User: The target is the divalent-cation tolerance protein CutA: MSDSNHDFCVVLTTTNDDENKHAIIKALLSKQLAACIQEIPMTSHYVWQEEVCHDSETLLVIKSKKSLYTLVEESIRELHNYEVPQIVQLDIAAGFQPYLSWIAANTLETQKH
The starting antibody Fv is: VH: EVQLQQSGPELVQPGASVKISCKTSGYRYTGNVIHWVKQSHGKSLEWIGGIHPSSGKRSYKQSFKDKATLTVDKSSSTAYMELNSLTSEDSAVYYCATRRLAYWGQGTLVTVSA VL: DILLTQSPAILSVSPGERVSFSCRASQSVLLALHWFQQRINGSPRLLIEYADDRASGIPSRFSGSGSGTDFTLTINSVESEDIADYYCQQDLTSPFTFGSGTKLEIK

The two are predicted to dock like this:
Amino acid sequence: MSDSNHDFCVVLTTTNDDENKHAIIKALLSKQLAACIQEIPMTSHYVWQEEVCHDSETLLVIKSKKSLYTLVEESIRELHNYEVPQIVQLDIAAGFQPYLSWIAANTLETQKH
Amino acid sequence: EVQLQQSGPELVQPGASVKISCKTSGYRYTGNVIHWVKQSHGKSLEWIGGIHPSSGKRSYKQSFKDKATLTVDKSSSTAYMELNSLTSEDSAVYYCATRRLAYWGQGTLVTVSA
Amino acid sequence: DILLTQSPAILSVSPGERVSFSCRASQSVLLALHWFQQRINGSPRLLIEYADDRASGIPSRFSGSGSGTDFTLTINSVESEDIADYYCQQDLTSPFTFGSGTKLEIK
């Protein structure tokens, strides 16, 4: 039961293009590389050429397993419109067990690395 | 608008090598994988491999690992495929494609004369 | 490698008829099955991605269905410009593979 917490992750990526967003979501769900993907509109702030800039983006919160991370990253990179996109994995330290079991049931069980 | 412009047709002798170029334009970001596909006359399409432009990471179908070499020049937004030790079986049209095969180049005809 | 078997090899129909193309995978590809059109002397053109999702700019007369191992492309009213070869393709498992194709002819 508690060992399942260590098998799960959230993958974060951002995009500023609706077509790109849709393509990433469709690919990950259709290949069972993610059980659920949440969209969160956001504003990113950063420094570029000595100016503080901001952009409207969408954050994708991707619910998956750690064993699938490499495939999730590869699928995002295949489609992402940025040269160096944000793609990061956050481990799920603890979670509601029925929800974690649901993630496992809706993602690819066996993966060749 | 996304465009992939390939180099022109090649007529080569057996045993030679050929290098095909694929230049992307009209694409805001060049991070998408460039795929290469072979189509022999009268036959279906065959995936050769792909290359990530930013990392240079390559993947190949096993049968092409010793035949094809994929490279990329990021400064010119140009991907390359080199085919070595050509035989008549390498005569085909070769395509580059990107965004999971949504955008295709016009194809490059390679003819290996006997 | 996942084998994609397309049938029939040739479809011959009259303008305005409904036509269906079959693609069968040797093992499940989930929803990772895509359809392409290739006119004579042309490059392949993506029609349908992920079994049923029409690509940008594709007319509504094209539709797709299926999952797992059995997939169908349908043109509900064939037009003369639809004369082409049609291919299915999977990208669930490397190497990516294409079907052998179905040629559409218009009587």
Where does it sit?

Model: Against two helical stretches of the target, around Lys26 to Lys31 and Glu74 to Leu79, and the neighbouring loops. Numbering runs sequentially along each chain, not by an antibody scheme. Every structure and outcome here is computed, with no assay behind it.

User: The starting design is our template. Heavy-chain Arg100 touches target Glu78 and Leu79, light-chain Leu31 touches target Ser30, and light-chain Leu92 touches target Lys31. Do heavy-chain R100K and light-chain L31E and L92F cost any predicted binding?

Model: Yes, a great deal, so the template stays. No reliable pose emerges, leaving the cause unclear.

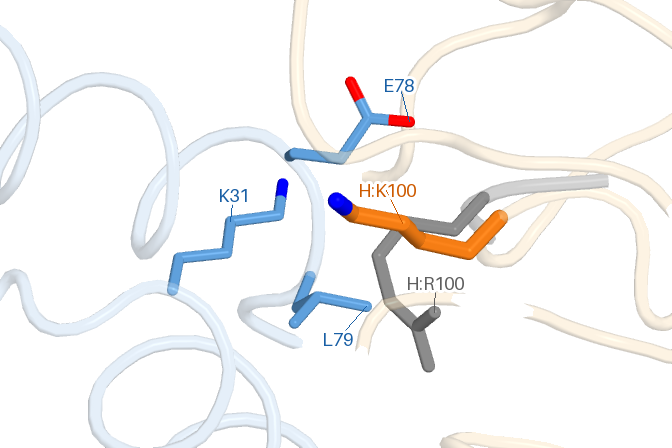
Heavy-chain R100K near target Lys31, Glu78 and Leu79, with the old side chain gray, the new orange and target residues blue. These views use one predicted model apiece and draw its polar contacts as dashes; a bond that most other predictions lack is treated as absent in the text.

User: Heavy-chain Ser55 grazes target Arg77, and light-chain Thr93 has no steady contact. With S55D and T93L, is predicted binding stronger or weaker?

Model: Stronger, and this becomes the template. Heavy-chain Asp55 forms a salt bridge with target Arg77, which also gains a hydrogen bond from heavy-chain His52. Light-chain Leu93 makes no lasting contact, so charge pairing is the likelier cause, though it isn't isolated.

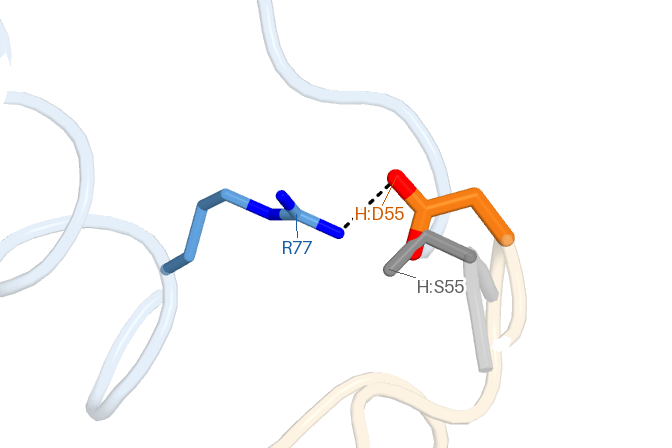
Heavy-chain S55D beside target Arg77.

User: Heavy-chain Lys57 lies near the like-charged target Arg77, and light-chain Leu30 rests on target Lys31 and Gln32. True or false: K57S with L30S strengthens modelled binding.

Model: False; it is essentially unchanged, and neither is kept. Heavy-chain Ser57 hydrogen-bonds to target Arg77, and light-chain Ser30 to target Gln32 and the target Ser30 backbone. These bonds may only offset the lost packing.

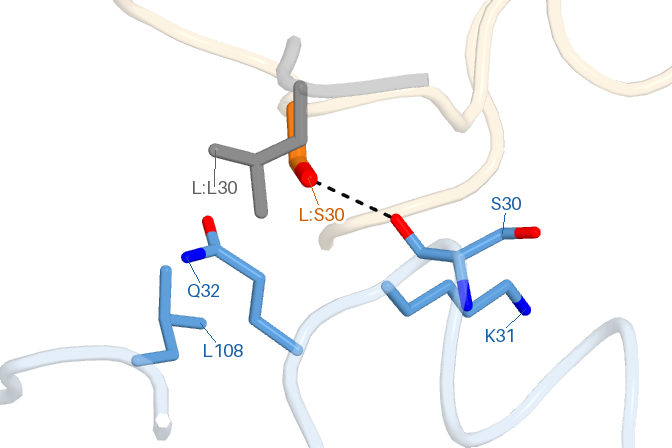
Light-chain L30S with target Ser30, Lys31, Gln32 and Leu108.

User: Heavy-chain Asp55 pairs with target Arg77, and light-chain Tyr50 lies across target Lys26, Ala27 and Ser30. Say whether D55H with Y50V hurts or helps predicted binding.

Model: It hurts badly, and both are dropped. There is no dependable pose to inspect, but losing a salt bridge and a broad aromatic surface together could explain it.

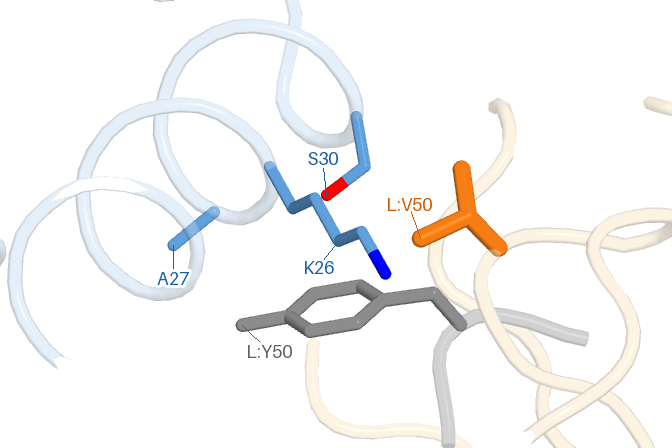
Light-chain Y50V near target Lys26, Ala27 and Ser30.

User: Besides that Asp55 bridge, heavy-chain Arg99 touches target Leu79, and light-chain Asp91 holds target Lys31 by a salt bridge and backbone hydrogen bond. True or false: heavy-chain D55Q and R99K with light-chain D91E would boost predicted affinity.

Model: False; it goes down, so the template stands. Heavy-chain Lys99 pairs with target Glu19, but heavy-chain Gln55 merely leans on target Arg77. Light-chain Glu91 keeps the bridge, loses the hydrogen bond and approaches the like-charged target Glu78. Three other heavy-chain hydrogen bonds vanish, so the damage may be shared.

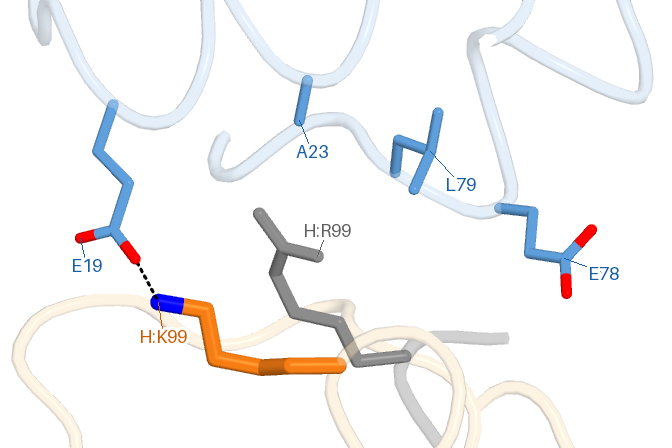
Heavy-chain R99K with target Glu19, Ala23, Glu78 and Leu79.

User: Heavy-chain His52 hydrogen-bonds to target Glu74 and Arg77, while light-chain Leu30 and Tyr50 cover the target's Lys26 to Gln32 stretch. Do H52D, L30D and Y50W cost any predicted binding?

Model: Yes, heavily, and none is kept. The pose is too uncertain to say why, though an acid beside target Glu74 or an oversized ring against the helix could contribute.

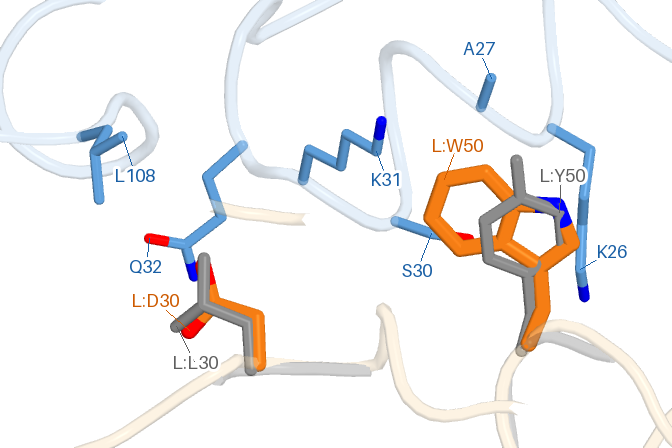
Light-chain Y50W and L30D, overlaid on the template's pose, near target Lys26, Ala27, Ser30, Lys31 and Gln32.

User: In the light chain, Leu30 touches target Lys31 and Gln32, Leu31 touches target Ser30, and Leu93 has no steady partner. With L30Y, L31S and L93N, is computed binding stronger or weaker?

Model: Weaker, so they are discarded. Light-chain Tyr30 meets target Gln32 and Leu108, and light-chain Ser31 adds a backbone hydrogen bond to target Ser30. However, light-chain positions 30 and 32 both let go of target Lys31, and heavy-chain Asn32 loses a hydrogen bond, perhaps outweighing the gains.

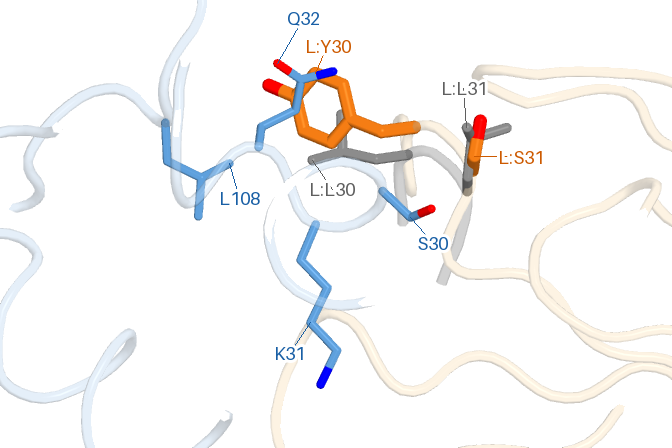
Light-chain L30Y and L31S with target Ser30, Lys31, Gln32 and Leu108.

User: In the heavy chain, Arg28 brushes target Asn81, His52 hydrogen-bonds to target Glu74 and Arg77, and Ser54 to target Arg77. True or false: R28T, H52Y and S54A strengthen predicted binding.

Model: False; it hardly moves, and the template stays. Heavy-chain Tyr52 packs against target Arg77, Ala54 skims target Glu83, and Thr28 has no steady contact. Ring packing may compensate for the missing hydrogen bonds.

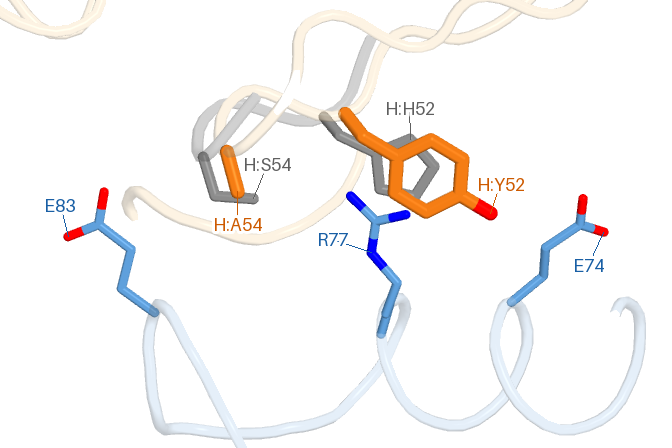
Heavy-chain H52Y and S54A with target Glu74, Arg77 and Glu83.

User: Heavy-chain Tyr29 just reaches target Asn81, and heavy-chain Ala102 has no steady contact. Do Y29S and A102L hurt or help modelled binding?

Model: Neither, and they aren't kept. The new residues make no lasting contact, suggesting both positions are peripheral.

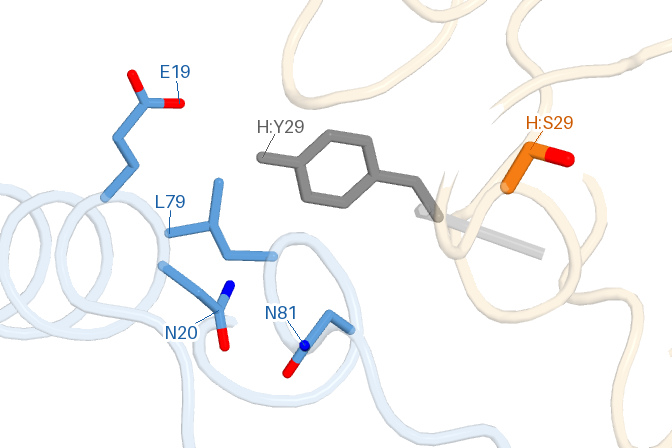
Heavy-chain Y29S near target Glu19, Asn20, Leu79 and Asn81.

User: Heavy-chain Arg28 brushes target Asn81, and heavy-chain Asn32 hydrogen-bonds to the backbone of target Arg77, Glu78 and His80. True or false: R28L with N32D would boost predicted affinity.

Model: False; it falls, so both go. Heavy-chain Leu28 has no steady contact, and heavy-chain Asp32 loses those bonds. Asparagine can donate hydrogen bonds to backbone carbonyls at a helix end, whereas charged aspartate cannot, which probably matters here.

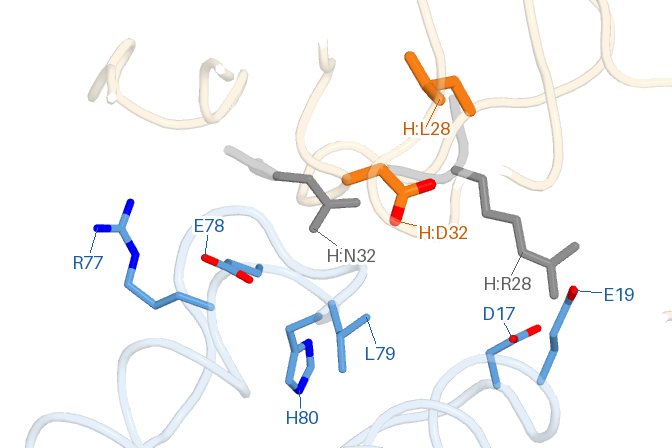
Heavy-chain N32D and R28L near target Asp17, Arg77, Glu78, Leu79 and His80.

User: Heavy-chain His52 bonds to target Glu74 and Arg77, and light-chain Leu30 rests on target Lys31 and Gln32. Do H52S and L30H cost any predicted binding?

Model: No cost, but no gain, so the template remains. Heavy-chain Ser52 still hydrogen-bonds to target Arg77, while light-chain His30 bonds to target Gln32 and touches Leu108. Both positions seem fairly tolerant.

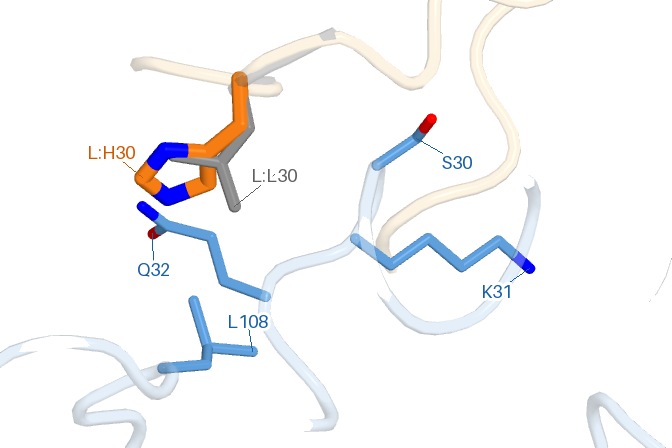
Light-chain L30H with target Ser30, Lys31, Gln32 and Leu108.

User: Take heavy-chain His52 again, plus light-chain Phe96, which grazes target Glu78. With H52Y and F96W, is predicted binding stronger or weaker?

Model: Stronger, giving a new template. Heavy-chain Tyr52 lies against target Arg77, and light-chain Trp96 packs against target Glu78. The larger indole plausibly fills a gap. H52Y appeared earlier in a neutral design, but with other mutations, so credit remains uncertain.

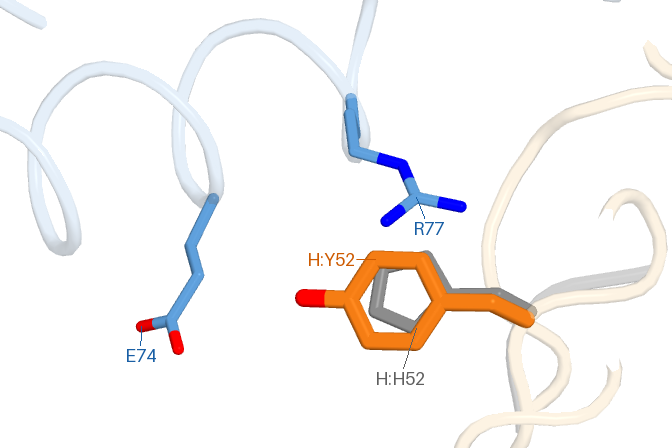
Heavy-chain H52Y with target Glu74 and Arg77.

User: Heavy-chain Val33 presses on target Glu78, and heavy-chain His35 hydrogen-bonds to it. True or false: V33K with H35K strengthens computed binding.

Model: False; it is about equal, and neither is kept. Both lysines form salt bridges with target Glu78, but heavy-chain Asn32 and Ser54 lose hydrogen bonds to target Arg77. Those losses, and the cost of burying charges, may cancel the benefit.

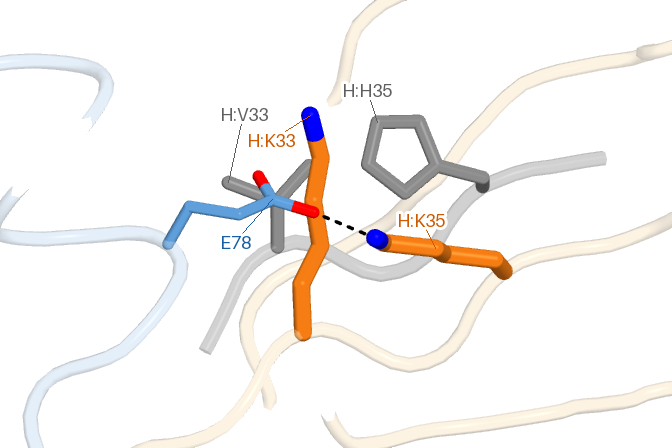
Heavy-chain V33K and H35K around target Glu78.

User: Heavy-chain Arg99 touches target Leu79, light-chain Leu30 touches target Lys31 and Gln32, and light-chain Asp91 pairs with target Lys31. Do R99Y, L30A and D91E hurt or help predicted binding?

Model: They help, and all join the template. Heavy-chain Tyr99 and Arg100 now both pack against target Leu79, light-chain Ala30 touches target Gln32, and light-chain Glu91 keeps the salt bridge. An aromatic ring may suit leucine better than arginine does. D91E also featured in a weaker design, so its own effect is unclear.

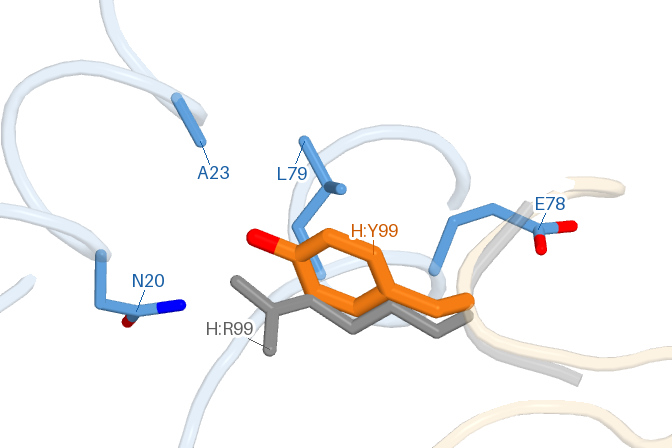
Heavy-chain R99Y with target Asn20, Ala23, Glu78 and Leu79.

User: Heavy-chain Tyr29 now skims target Leu79, and light-chain Ser94 has no steady contact. True or false: Y29N with S94K would boost predicted affinity.

Model: True, it goes up, and this becomes the template. Heavy-chain Asn29 makes no lasting contact, while light-chain Lys94 forms a salt bridge with target Glu78. That probably drives the gain, adding a charge partner while leaving heavy-chain Val33 and His35 in place.

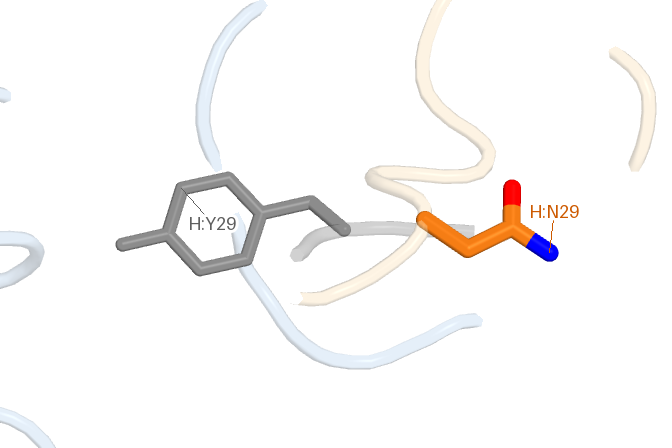
Heavy-chain Y29N, with the previous binder overlaid on the new pose and no target residue near enough to draw.

User: In the heavy chain, Arg28 now pairs with target Asp17, Ser54 hydrogen-bonds to target Arg77, and Arg100 covers target Glu78 and Leu79. Do R28T, S54L and R100G cost any predicted binding?

Model: Yes, binding is predicted to weaken, so the template stays. Heavy-chain Thr28 only brushes target Asn81, Leu54 meets target Val84, and Gly100 scarcely reaches target Glu78. The light-chain Lys94 bridge also disappears. Losing two salt bridges, a hydrogen bond and central packing likely adds up.

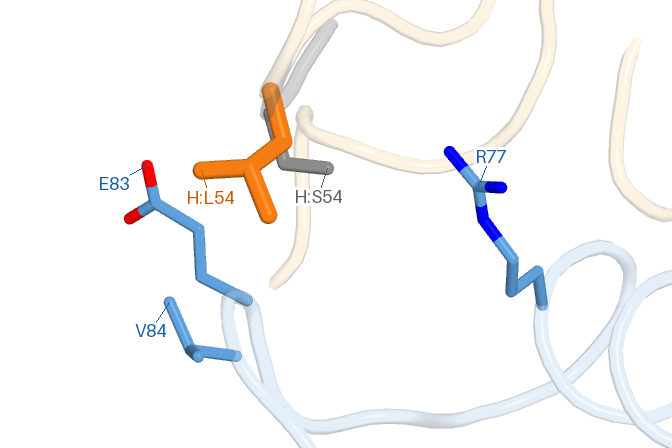
Heavy-chain S54L with target Arg77, Glu83 and Val84.

User: Which design is best overall?

Model: The one carrying heavy-chain Y29N, H52Y, S55D and R99Y with light-chain L30A, D91E, T93L, S94K and F96W. It has a confidently modelled interface and is predicted to bind far better than the start: VH: EVQLQQSGPELVQPGASVKISCKTSGYRNTGNVIHWVKQSHGKSLEWIGGIYPSDGKRSYKQSFKDKATLTVDKSSSTAYMELNSLTSEDSAVYYCATYRLAYWGQGTLVTVSA VL: DILLTQSPAILSVSPGERVSFSCRASQSVALALHWFQQRINGSPRLLIEYADDRASGIPSRFSGSGSGTDFTLTINSVESEDIADYYCQQELLKPWTFGSGTKLEIK

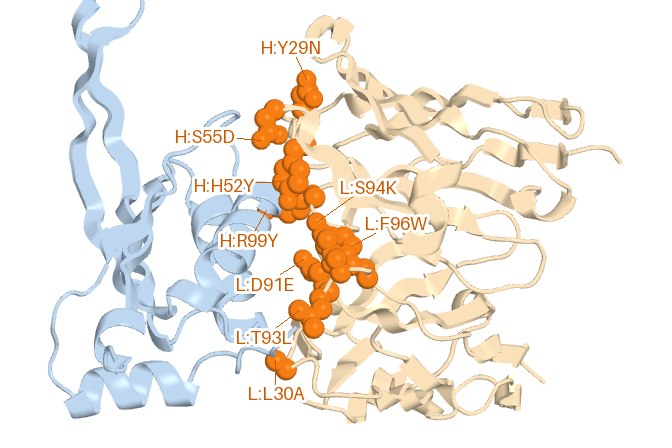
The final complex, with the target pale blue, the binder pale orange and mutated side chains as orange spheres.

User: What does this target want from a binder?

Model: The predictions favor surrounding target Arg77, Glu78 and Leu79. For Arg77, that means an acid at heavy-chain 55, with a ring at 52 and a small polar residue at 54. Glu78 suits light-chain Lys94 and Trp96 alongside heavy-chain Val33 and His35. Leu79 suits broad packing from heavy-chain Tyr99 and Arg100, and the nearby backbone suits a donor such as heavy-chain Asn32.

On the other helix, they favor light-chain Tyr50 against target Lys26, Ala27 and Ser30, and an acid at light-chain 91 for target Lys31. Light-chain 30 can be small, and heavy-chain 29 seems to matter little.

They disfavor designs that put an acid at heavy-chain 32, remove the acid at heavy-chain 55, or replace heavy-chain Arg100 or light-chain Tyr50, and extra lysines at heavy-chain 33 and 35 bring no gain. Because mutations came in groups, each single-position preference remains an inference.